Mutating a minibinder against UPF0102 protein E7335_08260

The target is UPF0102 protein E7335_08260, from Clostridia.

Target sequence: MNEHYRILTGENVAEEYLVSRGAKVLERNFRTRVGEIDLIVEMNGCIAFVEVKRRSTPRFGRPADAVTPAKRRKIILCAKQYIAMHHITSTRLRFDVVELTPGSINHIPGAFDATGMA

Starting binder: MKKKMSKELLEVLKRLFEKFLKRNAKKLGKKGLKKAVREFDRSLKKRFGEPFSKEFDIFRRLAAKYIRRA

Co-folded model of the target and the binder:
């Protein structure tokens, strides 16, 4: 009865968008002790760890600013656990953001990276 | 001033709506599907702002197709 409310979640909208652009979904709502990743996909020979953000209005700033340093750290640590679990050694990795604003959807490939991560 | 929905978002919502209709047409019957379509429209307006007249026509036509068959 409430299926229609679930189909319009930010995660489902982002997933459908990425799949329509050729993405293959590897995992949904991947969770570990250190954090969680909204969506993990393969596209264009790359594995993308996707954070879905809903915003009420477009904002000035860089796409990377949509995810705080603390959140980036959790996502990166969680991604390392996924990589180890699935024995991923040679595939390119990327951290993406999908932003949802009223009336639009924006996929930001490579919104941040693991550079400088301890 | 009227709100514009991006082409990308509209396509995504259309696919999600059609999946919803396909999954629920047999399950709900004609009356149930009509109610679910109204609730979907209400949810769409809440989450993404008010639908534009042209985009809304597409959703209505899709809904009518599945309701007729239910």
């Amino acid at each position: 009865m409430n299926e229609h409310y679930r189909i319009l979640t930010g995660e489902n909208v982002a997933e459908e968008y990425l799949v329509s652009r050729g993405a293959k979904v590897l995992e949904r709502n991947f969770r570990t002790r250190v954090g969680e990743i909204d969506l993990i996909v393969e596209m264009n020979g790359c594995i993308a760890f996707v954070e879905v953000k809903r915003r009420s209005t477009p904002r000035f700033g860089r796409p990377a600013d949509a995810v705080t340093p603390a959140k980036r750290r959790k996502i990166i640590l969680c991604a390392k656990q996924y990589i180890a679990m699935h024995h991923i050694t040679s595939t390119r990795l990327r951290f993406d953001v999908v932003e949802l604003t009223p009336g639009s959807i924006n996929h930001i490939p490579g919104a941040f990276d693991a550079t400088g991560m301890a | 001033m009227k709100k514009k929905m991006s082409k990308e978002l509209l396509e995504v919502l259309k696919r999600l709506f059609e999946k919803f209709l396909k999954r629920n047409a047999k399950k709900l019957g004609k009356k149930g599907l009509k109610k679910a379509v109204r609730e979907f429209d209400r949810s769409l307006k809440k989450r993404f702002g008010e639908p534009f007249s042209k985009e809304f026509d597409i959703f209505r036509r899709l809904a009518a197709k599945y309701i007729r068959r239910a």

Everything said here about binding is inferred from computed structures, and neither the structures nor the outcomes were measured.

1. Q: What happens when the starting binder takes L16Y, F20A and R47A? A: Predicted affinity decreases, and the starting binder remains the working design. Its L16 lies against target I7, V13 and E16, its F20 against H4 and I7, and its R47 against L8. The variant has no reliable pose. Crowding at one site and lost surface at the others are plausible causes, but their effects cannot be separated.

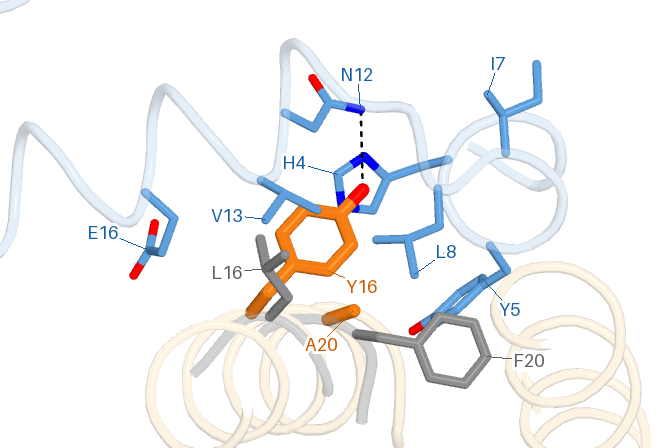
L16Y and F20A near target H4, I7, V13 and E16, with old side chains gray, new ones orange and target residues blue. Throughout, dashed lines are the polar contacts of just the one model drawn; some don't hold up in repeat predictions, and the text doesn't count them.

2. Q: How does the binder fare with M5H, R15H and L44W? A: The set is expected to reduce affinity sharply and is dropped. Beforehand, loop residue M5 rests on target G103, R15 in helix 1 meets target E16, and L44 in helix 2 grazes target L8. All become rigid rings, which may fit poorly, though the variant's placement is too uncertain to tell.

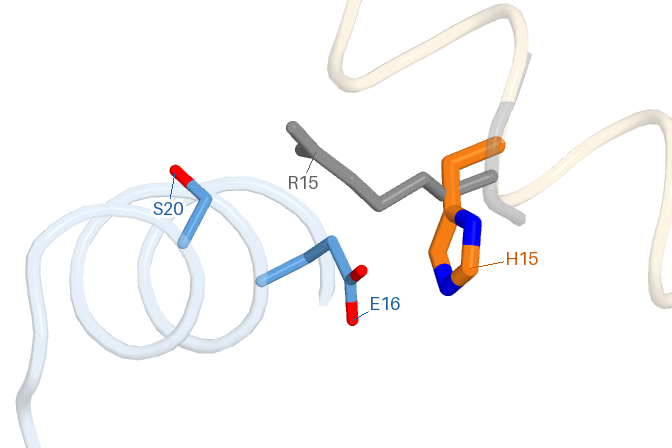
R15H beside target E16 and S20.

3. Q: What does D41F do in helix 2? A: Predicted affinity increases, and this becomes the working design. Neither side chain keeps steady contact with the target, but binder F48 now reaches target P102. Replacing a charge with a hydrophobic ring may alter the binder's own packing, an indirect effect that the contacts do not establish.

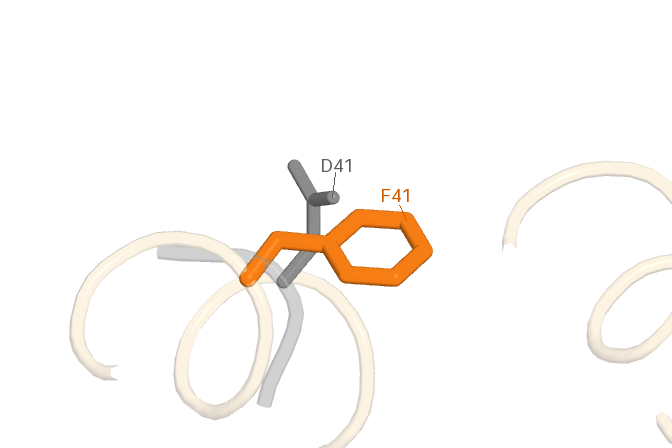
D41F, with no target residue near enough to draw.

4. Q: What comes of K3Y, V12W and R23F? A: Predicted affinity falls steeply, so none is kept. In the working design, K3 has no lasting target contact, R23 only brushes target I7, and V12 nestles against target V13, E16 and Y17. Tryptophan could be too large for that site, but the variant cannot be placed reliably and any of the mutations may contribute.

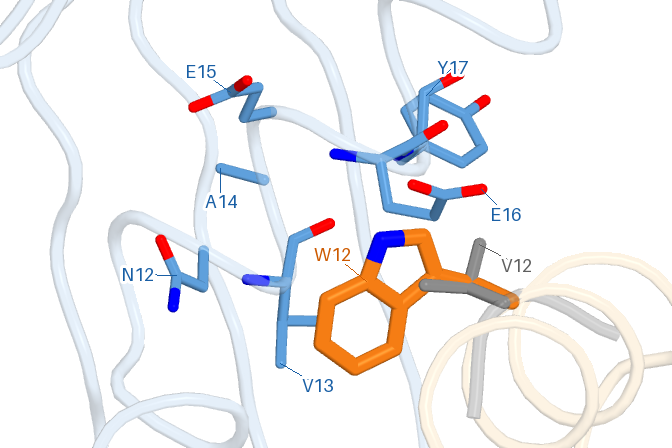
V12W near target V13, E16 and Y17, with the variant overlaid on the earlier pose.

5. Q: Does R69K matter? A: Predicted affinity is essentially unchanged, and R69 stays. This helix 3 position keeps its positive charge and has no consistent target contact with either residue.

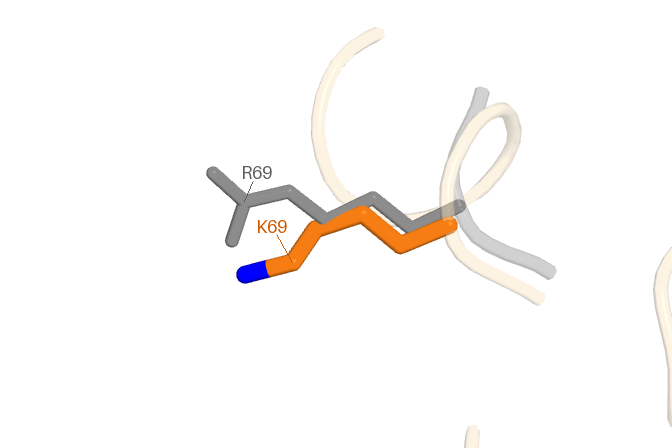
R69K, with no target residue in drawing range.

6. Q: What is the effect of R47T? A: It is expected to reduce affinity and is set aside. Binder R47 lies along target L8 and hydrogen-bonds to its backbone, despite the like charge of target R54 nearby. Threonine only skims those residues, and the salt bridge from binder R15 to target E16 also disappears. Arginine's reach and hydrogen bonding seem to outweigh the repulsion.

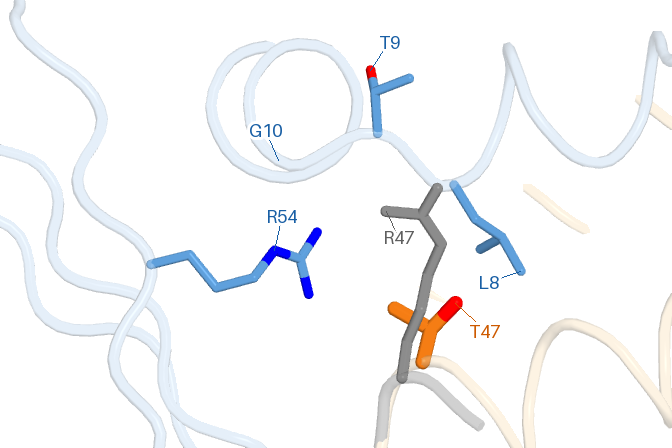
R47T near target L8 and R54.

7. Q: How about K3V in the N-terminal loop? A: Predicted affinity holds steady, and the mutation is not adopted. Unlike lysine, valine settles on target P102. However, binder F48 moves from P102 to target V13, and binder L44 leaves target L8, so the gains and losses may cancel.

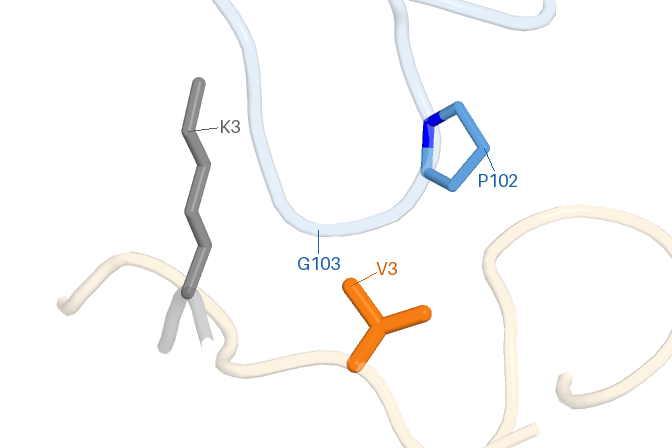
K3V near target P102 and G103, with the old binder overlaid on the new pose.

8. Q: What do N24K, S43E and I58V do together? A: They are expected to enhance affinity, and all join the working design. At the end of helix 1, K24 touches and hydrogen-bonds to target H4, where asparagine had no steady partner. In helix 2, E43 lies against target Y5 and L8, which serine hardly reached. Position 58 stays off the interface. The longer side chains plausibly fill out the edge of the site, though no mutation can be credited alone.

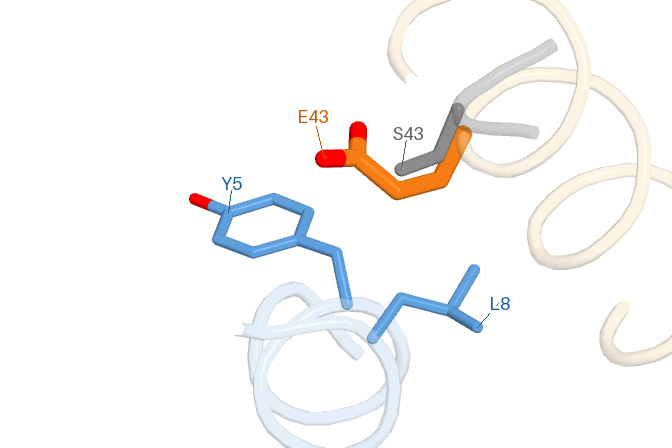
S43E beside target Y5 and L8.

9. Q: What follows from L9M in helix 1? A: Predicted affinity decreases, so leucine stays. Binder L9 fits among target L100, G103, S104 and I105. Methionine trades L100 for V13, and binder R47 loses its hydrogen bond to the target L8 backbone. Binder S6 gains a hydrogen bond to target G103 and V12 reaches target I105, apparently without compensating. Leucine's branched tip may suit this hollow better than a flexible, unbranched chain.

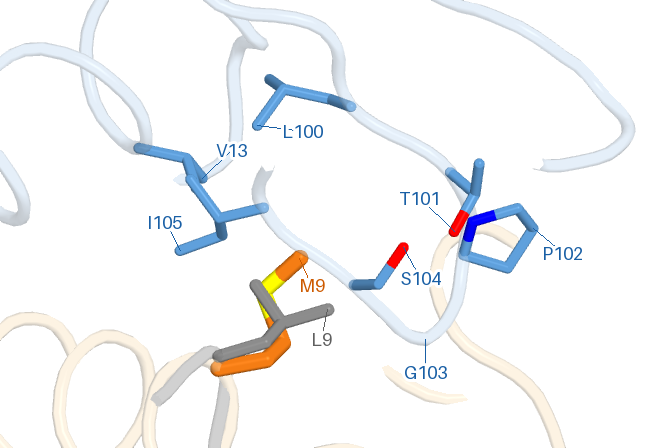
L9M among target V13, L100, G103, S104 and I105.

10. Q: How do S6L, L13M and F48V fare? A: This combination is expected to reduce affinity and is discarded. Binder S6 shares a backbone hydrogen bond with target G103 and touches S104, whereas leucine merely rests on G103. M13 meets target L8 and V13 more fully than L13 did. V48 gives up phenylalanine's packing on target L100 and P102 for a backbone hydrogen bond to G103. Binder L9 also leaves target L100, and E43 and L44 leave target L8. The lost packing may outweigh the additions, which include a salt bridge from binder E8 to target R21.

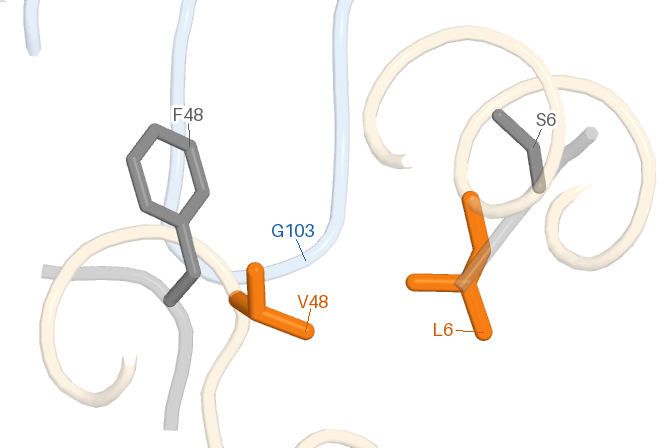
F48V and S6L with target G103, the old binder overlaid on the new pose.

11. Q: What does R23M change? A: Affinity is predicted to drop, and R23 is retained. Arginine only brushes target I7, and methionine only brushes target E3. Elsewhere, binder L9 loses target L100 and binder K24 no longer rests on target H4. The faint local contacts explain little, although a positive charge may be useful near acidic E3.

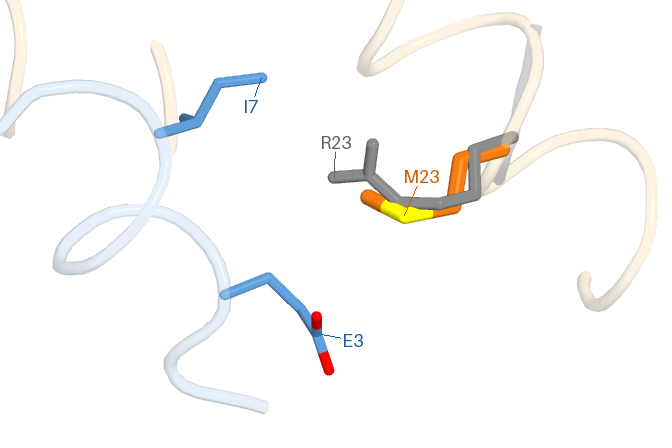
R23M near target E3 and I7.

12. Q: What happens with L9V? A: Predicted affinity decreases sharply, and the working design stands. Valine still touches target S104 and I105 but falls short of L100 and G103. Both replacements for binder L9 lose L100, suggesting that leucine's length and shape matter beyond its being hydrophobic.

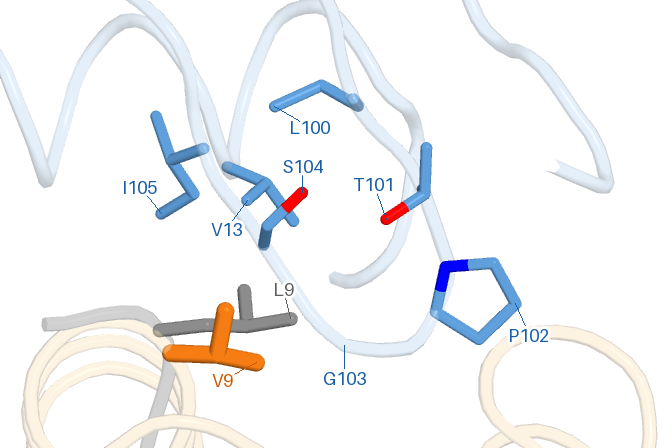
L9V among target L100, G103, S104 and I105.

13. Q: What results from E8P with F56R? A: Predicted affinity increases, and both are carried forward. Proline touches target Y17 as glutamate did, and its rigid ring can suit the start of a helix. Position 56 in helix 3 has no steady target contact either way. Binder K24 shifts from target H4 to a salt bridge with E3, F40 gains target H4, and R47 hydrogen-bonds to the target Y5 backbone. The benefit may come from this reseating, but which mutation drives it is unknown.

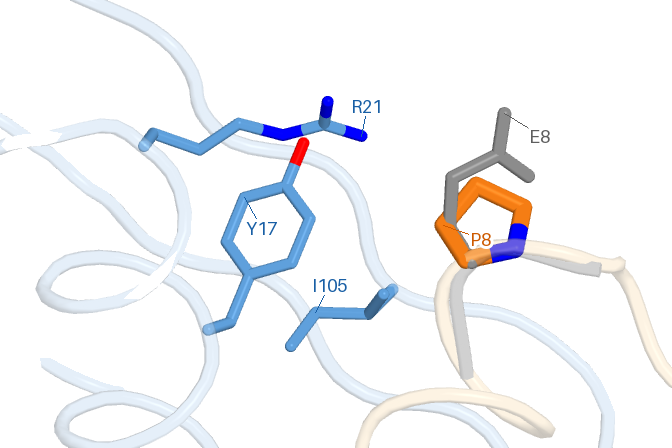
E8P near target Y17, R21 and I105.

14. Q: How does F48R play out in helix 2? A: It is expected to reduce affinity greatly and is not kept. Phenylalanine covers target L100 and P102, while arginine finds no stable partner. The binder shifts, pulling its L9 off target L100 and its F40 off target H4 and I7. Binder F20 picks up target E3, and R56 picks up target Y5 and L8. This nonpolar patch probably favors a large hydrophobic group over a charge, consistent with V48 losing the same packing in round 10.

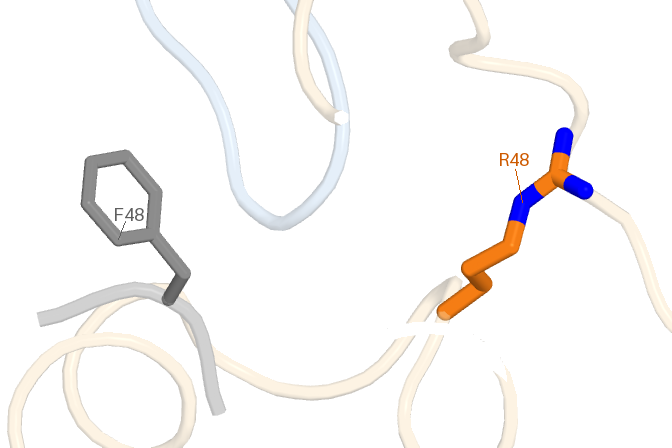
F48R with the old binder overlaid on the new pose and no target residue near enough to draw.

15. Q: What about R23K, P51A and D57K? A: Predicted affinity stays about level, so the working design is unchanged. By now binder R23 forms a salt bridge with target E3, which lysine preserves. Alanine only grazes target P102 and G103, where P51 sat snugly, and position 57 stays clear of the target. Binder F48 also loses target L100, so that contact alone is unlikely to explain round 14.

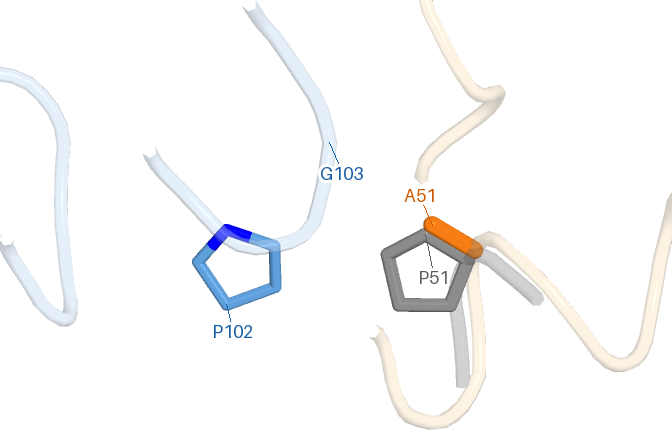
P51A beside target P102 and G103.

16. Q: What do L16T and K24Y bring? A: Predicted affinity falls a long way, and neither is adopted. Binder L16 spans target I7, V13 and E16, but the smaller, polar threonine reaches only I7. Y24 rests on target H4 and forfeits lysine's salt bridge with E3. Binder E39 and F40 gain target Y5, while F40 loses H4, R47 its bond to the Y5 backbone, and F48 target L100. Thinner packing and the missing charge pair could both contribute.

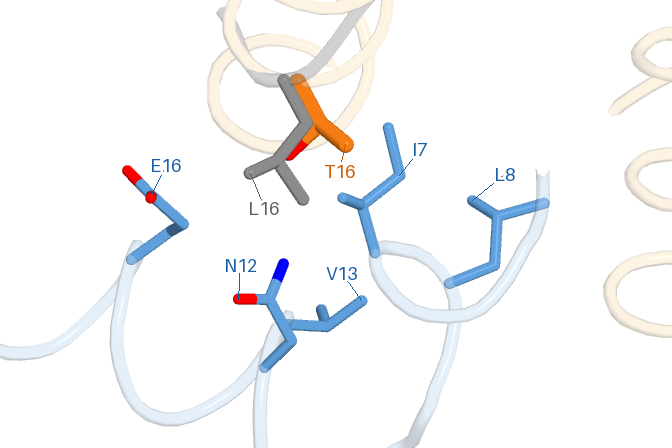
L16T near target I7, V13 and E16.

The best design overall comes from round 13 and carries E8P, N24K, D41F, S43E, F56R and I58V. Its modelled interface is confident, and its predicted affinity is far above that of the starting binder.

Final binder: MKKKMSKPLLEVLKRLFEKFLKRKAKKLGKKGLKKAVREFFRELKKRFGEPFSKERDVFRRLAAKYIRRA

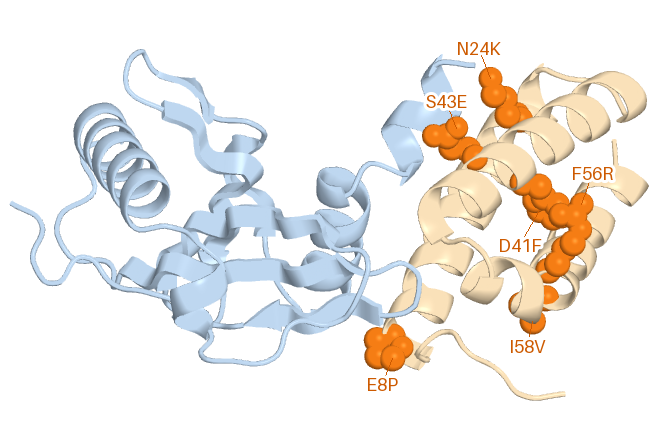
The final complex, with the target pale blue, the binder pale orange and side chains that differ from the start as orange spheres.

For this target, the predictions favor a hydrophobic center bordered by long charged side chains. Single mutations give the clearest support for binder L9 and F48 against the target's L100 to I105 stretch, R47 along target L8, and a positive residue at 23 near target E3. Phenylalanine at 41 appears to help indirectly.

The modelled interface also rests on nonpolar binder V12, L16, F20, F40 and L44, which cover target I7, L8, V13 and Y17. Around them, binder R15 and K19 pair with target E16, K24 pairs with target E3, E43 lies on target Y5 and L8, and S6 hydrogen-bonds to target G103. These positions were changed only in groups or not at all, so their individual worth is less certain.

The predictions argue against valine or methionine at binder position 9, a short side chain at 47, arginine at 48 and methionine at 23. More tentatively, they disfavor resizing the closely packed residues at 12, 16 and 20.